The binder covers a broad surface on an SCP domain-containing protein from Deinococcus. Part of that surface is nonpolar, made of leucines near the target's N-terminus and a patch of alanine, proline, valine and phenylalanine. The rest includes glycine-rich loops and a scattering of charged side chains.

The target sequence is: MFKLPAAALLGLLMTAAPLAQAGGAGGPVPASGVCRPGYVRPDFVALNRQLRQARTLWQAQGLKTYRYDVRQVAAPVLFPTTRVTVRGGQVTGTALAPGESGEPSPLARLTLEGRFDTVAQILREQARARCPDVRVSYDPALGFPVLLYSGLGDGGIADGFGEWTVTNFTPLQ

The binder is a 67-residue minibinder with two helices, and it starts as: DSKYKMSRKEKRKLLKRMFRFYEKQLKKLLKEAEEAGYTPEEEKEAIEDFFRFMRRFLKEMLLYMKQ

Folding the sequences together gives this model.
Amino acid sequence: MFKLPAAALLGLLMTAAPLAQAGGAGGPVPASGVCRPGYVRPDFVALNRQLRQARTLWQAQGLKTYRYDVRQVAAPVLFPTTRVTVRGGQVTGTALAPGESGEPSPLARLTLEGRFDTVAQILREQARARCPDVRVSYDPALGFPVLLYSGLGDGGIADGFGEWTVTNFTPLQ
Amino acid sequence: DSKYKMSRKEKRKLLKRMFRFYEKQLKKLLKEAEEAGYTPEEEKEAIEDFFRFMRRFLKEMLLYMKQ
């Protein structure tokens, strides 16, 4: 069994970029060899417009005190569904959602504004990818994000790298 | 009760599972890049994309493990 300290993993991540210098200039790239068969590139102009529209709708609600549940996959890990409480625009607590076991996910500690910021960041990162694979949904009445899926559309990678969903949004007094 | 905290052994087991998963995904990517006839530049870009996204999840896992 191989032991791998955290510092070695970080070093591996930091050294991956030098492989890029070995690639030379090439001729025209065949379109069919770029992404998985049937791939359709996300429309980032539309995605960013929808993000702005949804954020505006959410901000118009003026809600600063609320609770929601979040379920997150960071493949291969499924984190316990975590109930997040926000008061005065700040996360004041997390707990396991009913029926869950383990520890509340530390990744869940975000306001819905923070979730919008995460969507914005993922869209920027995905727009730089060769074969982006990203999907976002928003609550039609209140505007907050309800789903973010982020993966890669090249190489037949089916599982994606991450997804979270928001459920059970509840405004509080 | 939400106060359960991962032991050192549980954290190590989770990290090994993440490493094995990333290794499998990278192997799939490289195999499919070869089969699709990626140029060296295309392969470089695919590898950079892969590590950019895996870095996000690895940072989150390392933060989780430090609790």

All structures and binding outcomes here are computed, and none is measured. Each variant is built on the best design so far, called the incumbent, and is judged against it. A swap is carried forward only when its variant becomes the incumbent.

The Lys5Leu + Asp49Ser change is predicted to hurt binding. In the starting design, binder Lys5 only grazes target Glu103, while Asp49, in the binder's second helix, rests against target Ala129 and hydrogen-bonds to the backbone of target Arg130. A shorter serine might not reach that backbone, but the variant yields no reliable bound structure, and neither swap can be blamed alone.

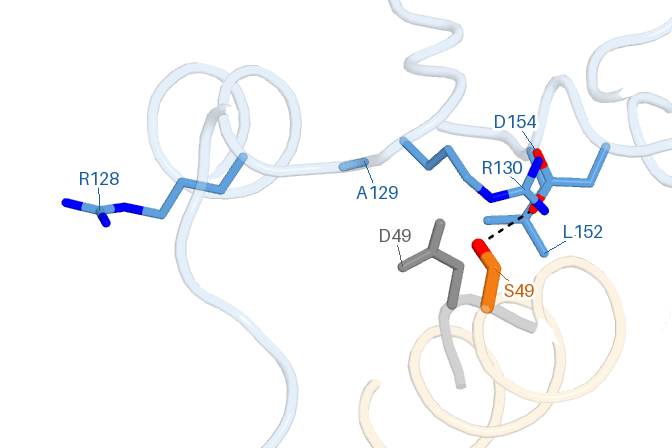
Asp49Ser near target Ala129 and Arg130, with the old side chain in gray, the new one in orange and target residues in blue. Each close-up shows one of several predicted models, with close polar atoms joined by dashes; the text goes by what most predictions agree on, which may be fewer bonds.

The Ala46Ser variant is modelled as a far better binder than the incumbent. Alanine at this second-helix position hardly meets target Asp154, whereas serine hydrogen-bonds to both Asp154 and target Arg130. A small hydroxyl that can donate and accept hydrogen bonds probably suits the space between these opposite charges. Nearby, binder Tyr38 trades its hydrogen bond to the target's Val34 backbone for one to Asp154, and binder Glu32 loses its bond to the target's Gly156 backbone. This variant becomes the incumbent.

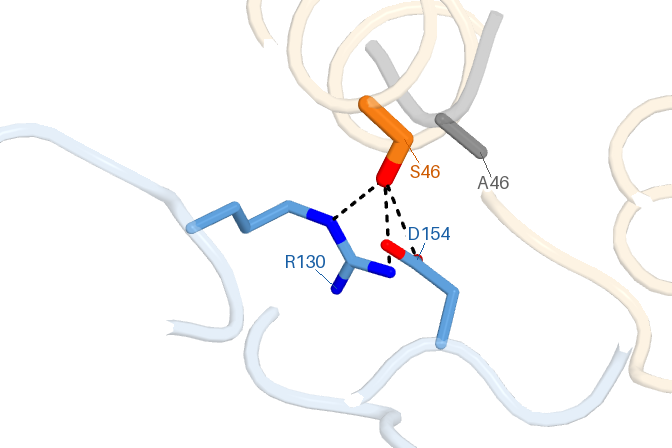
Ala46Ser beside target Arg130 and Asp154.

Predicted affinity after Phe53Trp + Glu60Tyr is greatly reduced. Both swaps lie in the second helix. Binder Phe53 sits against target Leu152 and Phe161, but tryptophan only brushes them, perhaps because its larger ring fits poorly. Tyrosine makes fuller contact with target Leu107 than glutamate does, so gaining one contact clearly need not improve the whole design.

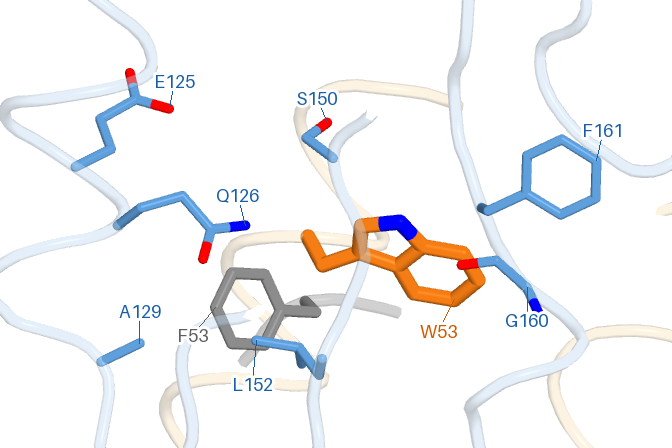
Phe53Trp among target residues including Leu152, Gly160 and Phe161.

The Glu60Tyr + Tyr64Ala change is expected to weaken binding. The new binder Tyr60 leans on target Ala74 and Leu107. Further along the second helix, Tyr64 spans target Phe79 and Pro106, while alanine reaches only Phe79. Binder Phe19 also loses target Leu9. Removing a broad aromatic surface may be the cost, although Glu60Tyr has now appeared in both of the last two setbacks and cannot be cleared.

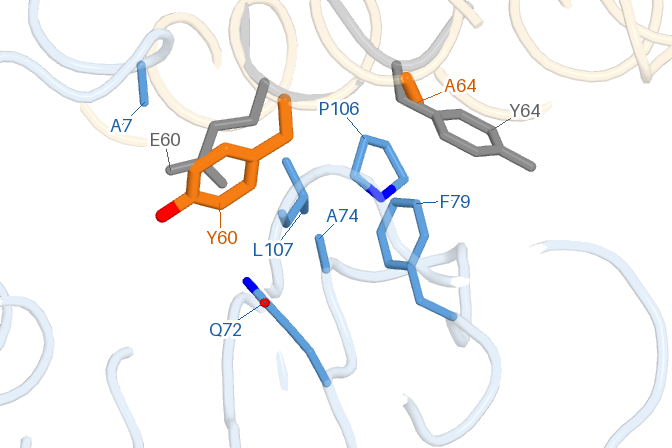
Tyr64Ala and Glu60Tyr near target Ala74, Phe79, Pro106 and Leu107, with the old binder laid onto the new pose.

The Lys28Ile + Phe53Gln variant is predicted to be a far worse binder than the incumbent. It replaces a first-helix lysine that lies against target Gly156, along with the ring that meets target Leu152 and Phe161. No dependable pose emerges, so there are no new contacts to explain the drop or divide it between the swaps.

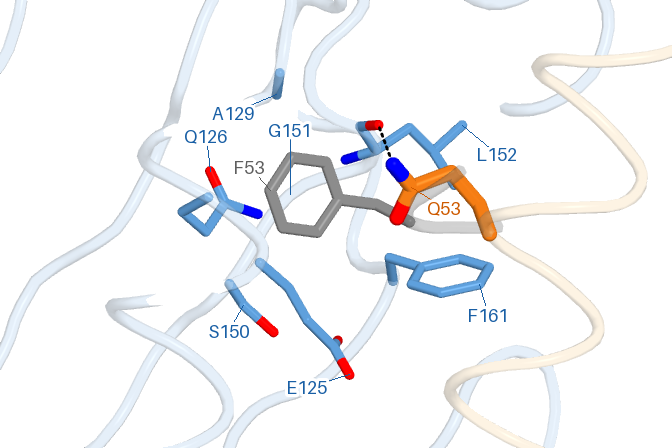
Phe53Gln with target Gln126, Leu152 and Phe161 among its surroundings.

After Tyr4Arg + Leu29Ile, computed affinity falls sharply. Position 4, in the binder's N-terminal loop, just skims target Glu103 with either side chain. Leu29, in the first helix, touches target Asp154 and Ile157, but isoleucine keeps only Ile157. Binder Tyr38 returns from Asp154 to the target's Val34 backbone, and binder Arg17 loses its hydrogen bond to the target's Pro76 backbone. Isoleucine branches closer to the main chain than leucine does, which may unsettle the fit around Asp154.

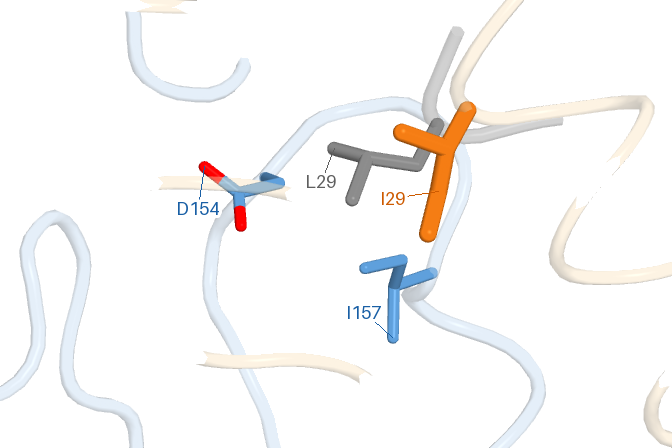
Leu29Ile next to target Asp154 and Ile157.

The Met61Ile change is predicted to help binding. Methionine in this second-helix position contacts target Val77 and Phe79, and isoleucine settles against target Ala74 and Val77. Binder Met18 and Glu23 pick up contacts with target Pro76 and Leu9, respectively, while binder Phe53 leaves target Phe161. A compact, less flexible hydrophobic side chain plausibly seats better on this nonpolar patch. Ile61 joins Ser46 in the incumbent.

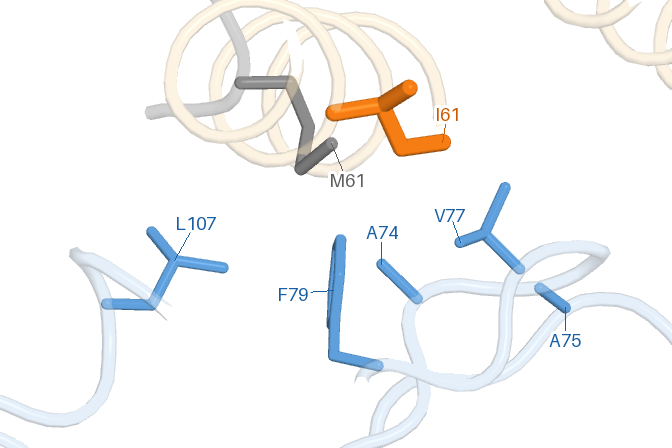
Met61Ile at the target patch containing Ala74, Val77 and Phe79.

The Arg56Glu variant is modelled as about as good a binder as the incumbent. Arg56, in the second helix, lies along target Ile122 and forms a salt bridge with target Glu125, whereas glutamate finds no lasting partner. However, binder Arg52 takes over the salt bridge, and binder Glu60 gains a hydrogen bond to target Gln72. Such compensation may explain why the charge reversal is tolerated. The incumbent keeps Arg56.

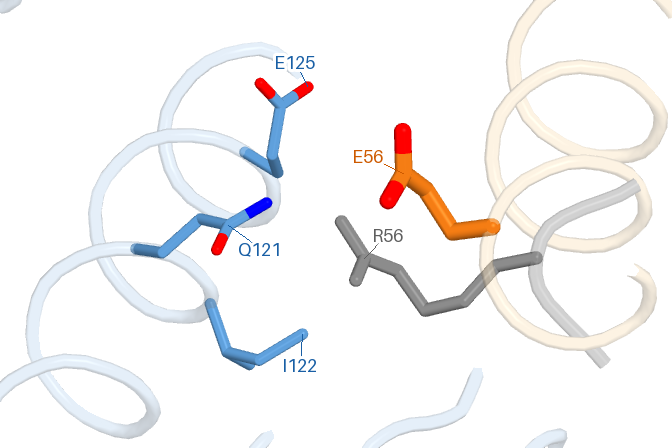
Arg56Glu opposite target Gln121, Ile122 and Glu125.

Expected affinity after Asp1Gln is essentially unchanged. Neither side chain at the binder's N-terminal tip holds a contact with the target, which probably makes the charge there unimportant. Binder Glu23 slips off target Leu9 at no apparent cost.

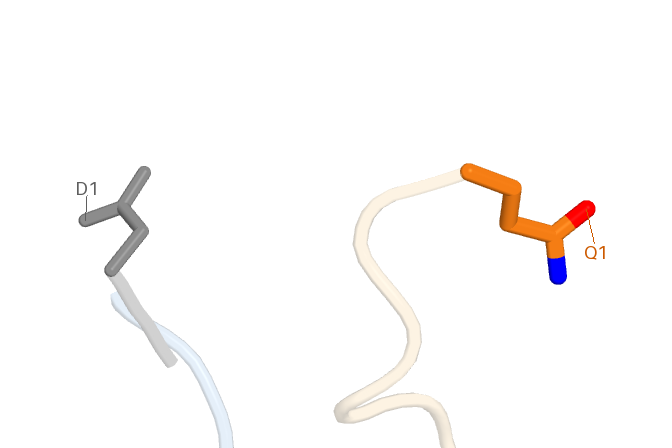
Asp1Gln, with the old binder laid onto the new pose and no target residue near enough to draw.

The Glu32Lys change hurts predicted binding. Both side chains at this first-helix position rest on target Gly155, so the direct contact does not explain the result. Elsewhere, binder Leu29 loses target Asp154, binder Met18 loses target Pro76, and binder Glu23 loses target Leu9. Gains that include a salt bridge from binder Glu45 to target Arg130 apparently fail to offset the rearrangement.

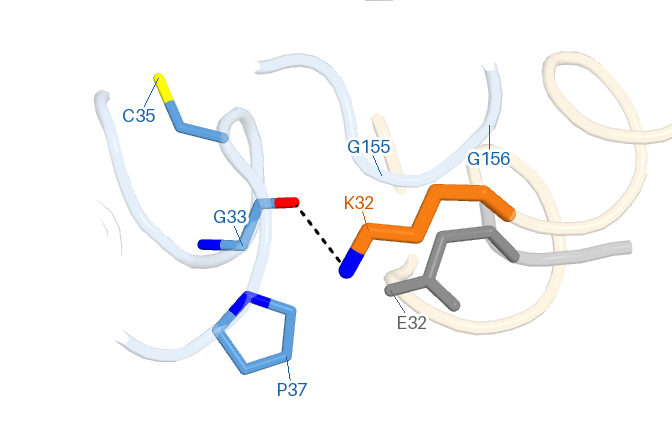
Glu32Lys near target Gly33, Gly155 and Gly156.

The Phe19Tyr variant is expected to bind about as well as the incumbent. Phe19, in the first helix, lies on target Ala6, Leu9 and Leu10, and tyrosine retains Ala6 and Leu10. The aromatic ring seems to do much the same job with or without a hydroxyl, and phenylalanine stays.

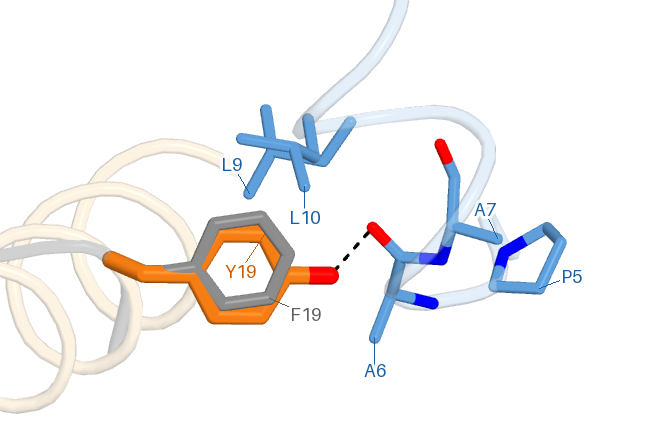
Phe19Tyr alongside target Ala6, Leu9 and Leu10.

After Lys31Leu, modelled affinity is about the same. Neither lysine nor leucine at this first-helix position engages the target steadily. Added hydrophobic surface presumably offers little when it has nothing to be buried against.

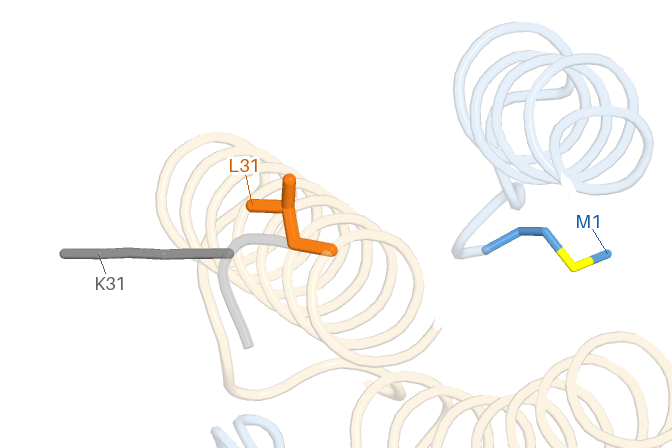
Lys31Leu with target Met1.

The Tyr22Glu change is predicted to hurt binding. Tyr22, in the first helix, presses against target Leu13, while glutamate makes no stable contact. The binder shifts, and its Phe19, Glu23 and Asp49 lose target Leu10, Leu9 and Leu152, respectively. A carboxylate is costly to remove from water and is likely a poor substitute for a ring on this nonpolar surface.

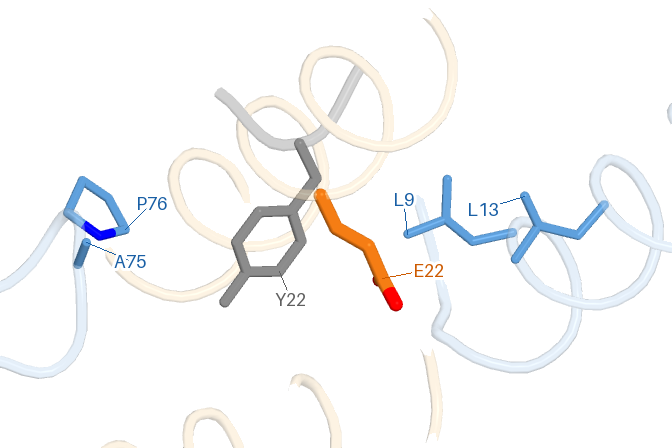
Tyr22Glu amid target Leu9, Leu13, Ala75 and Pro76.

The Leu29Tyr variant is computed to be a far worse binder than the incumbent. Tyrosine keeps leucine's contact with target Asp154 but loses target Ile157, and binder Tyr38 again abandons Asp154 for the target's Val34 backbone. Isoleucine and tyrosine each preserve only part of what leucine touches, which suggests that the site selects for shape. This time the swap stands alone, so the predicted loss can be assigned to binder position 29.

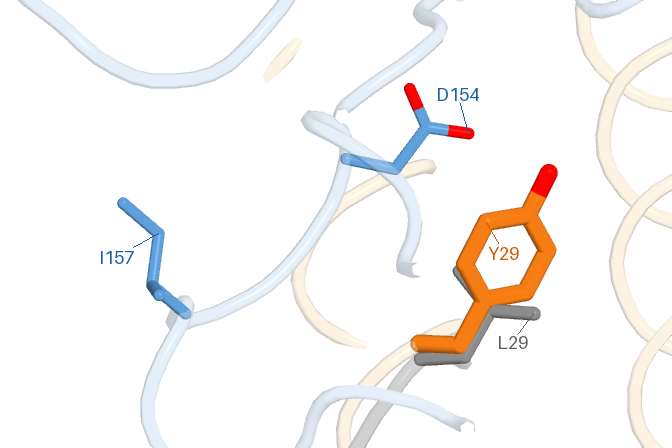
Leu29Tyr beside target Asp154 and Ile157.

Predicted affinity after Ile61Arg is much reduced. Arginine keeps the contact with target Ala74 and adds a hydrogen bond to the target's Ala75 backbone, but gives up target Val77. The pose moves, and binder Leu29 and Tyr38 both lose their contacts with target Asp154. The new bond probably cannot pay for placing a long, charged side chain on a hydrophobic patch.

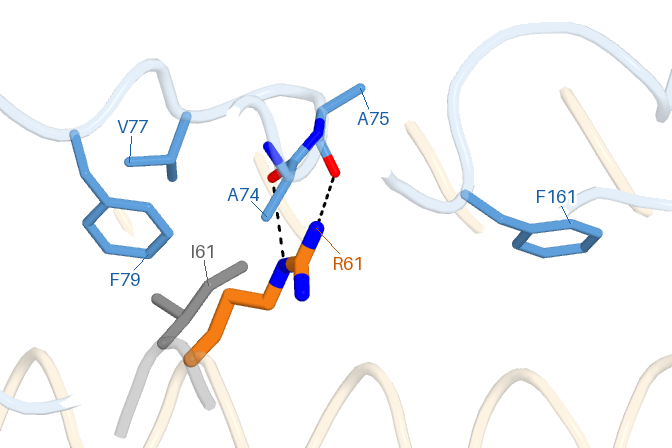
Ile61Arg near target Ala74, Ala75, Val77 and Phe79.

The Tyr4Arg + Lys31Glu change is roughly neutral for predicted binding. Binder Tyr4 now rests on target Gly102, and arginine only grazes target Glu103, while binder position 31 remains unengaged. Seeing Tyr4Arg tolerated here points toward Leu29Ile as the cause of the earlier drop, although both the partner swap and the incumbent differ.

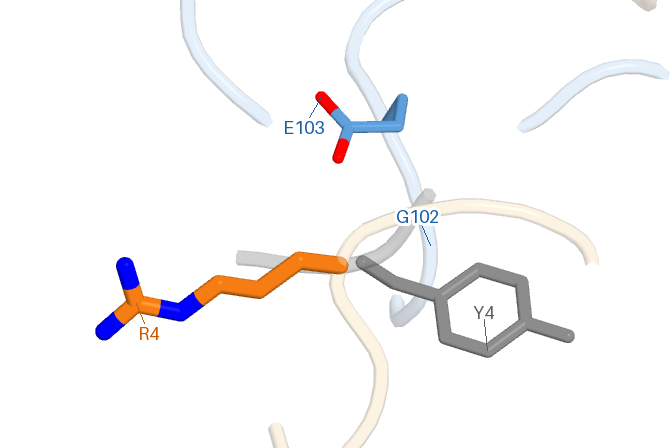
Tyr4Arg by target Gly102 and Glu103.

The Lys27Tyr variant is modelled as roughly the incumbent's equal. Lys27, in the binder's first helix, lies against the target's Lys3, and tyrosine holds no steady contact. Binder Tyr4 gains target Glu103 while binder Met18 loses target Pro76. The contact between the like-charged lysines probably contributes little.

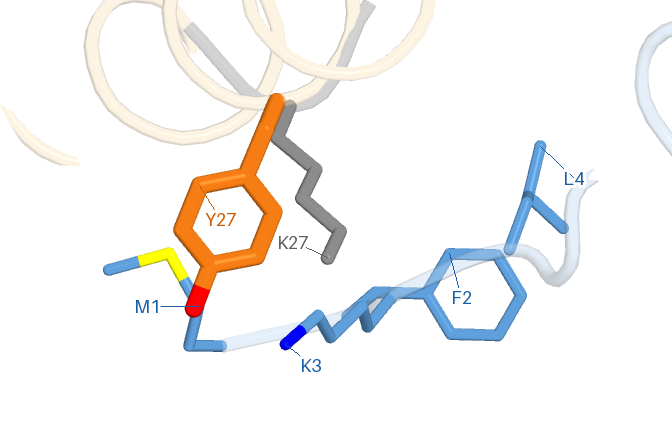
Lys27Tyr near the target's Met1, Phe2, Lys3 and Leu4.

After Lys3Ser + Phe53Gln, predicted affinity is improved. The binder's Lys3 has no steady partner, and serine only lightly touches target Leu96 and Gly102, but the flanking binder residues Ser2 and Tyr4 now form main-chain hydrogen bonds with the Gly102 backbone. At binder position 53, phenylalanine lies against target Gln126, Ser150, Gly151 and Leu152. Glutamine keeps Leu152 and hydrogen-bonds to the backbone of target Gly160. Binder Tyr22 also gains contact with target Pro76.

Either swap, or both, could supply the gain. Phe53Gln also belongs to the much poorer variant with Lys28Ile, made before Ile61 was present, so either its effect depends on context or its partner swaps decide the outcomes. Both Ser3 and Gln53 are carried forward.

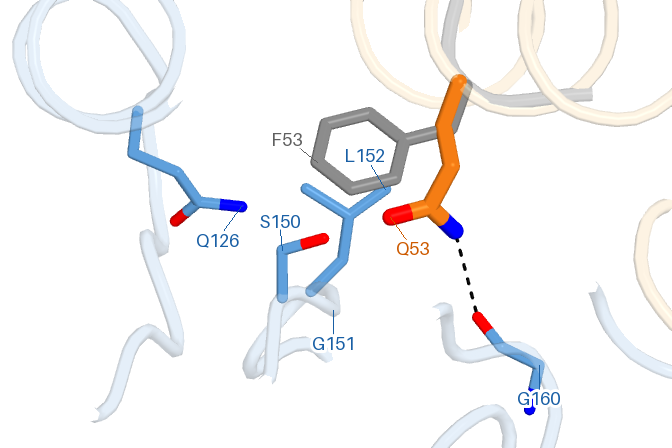
Phe53Gln among target Gln126, Ser150, Gly151, Leu152 and Gly160.

The best design overall carries Lys3Ser + Ala46Ser + Phe53Gln + Met61Ile. It is predicted to bind far better than the starting design, and its interface is modelled with confidence.

Its sequence is: DSSYKMSRKEKRKLLKRMFRFYEKQLKKLLKEAEEAGYTPEEEKESIEDFFRQMRRFLKEILLYMKQ

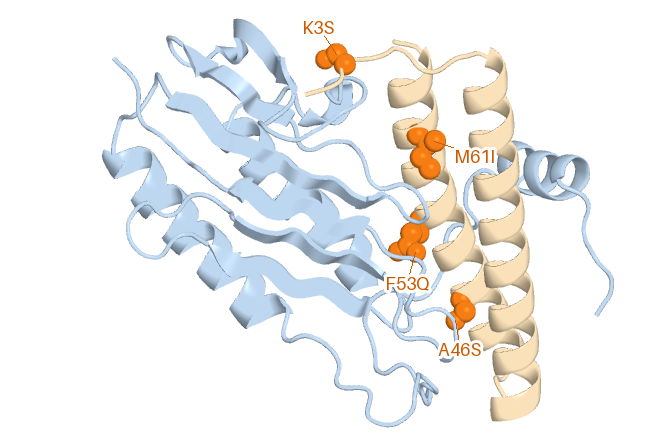
The whole final complex, with the target in pale blue, the binder in pale orange and the side chains that differ from the start as orange spheres.

The predictions favor a binder that fits closely around target Arg130 and Asp154. On the binder, that means a small hydroxyl at position 46, Tyr38 hydrogen-bonding to the same pair, and leucine at 29 bridging target Asp154 and Ile157. Every variant that loses the bond from Tyr38 to Asp154 fares far worse, though other contacts change too.

They also favor hydrophobic cover for the target's nonpolar surface: isoleucine at binder position 61 against target Val77, tyrosine at 22 by target Pro76, and either phenylalanine or tyrosine at 19 on the target's N-terminal helix. Paired swaps give weaker support for keeping binder Asp49 and Tyr64, and for combining Ser3 with Gln53, in a design that makes new hydrogen bonds to the target's backbone. Binder positions 1, 4, 27, 31 and 56 appear more forgiving. The swaps to avoid, by these predictions, are arginine at 61, glutamate at 22, lysine at 32, a differently shaped side chain at 29 and, less certainly, tryptophan at 53.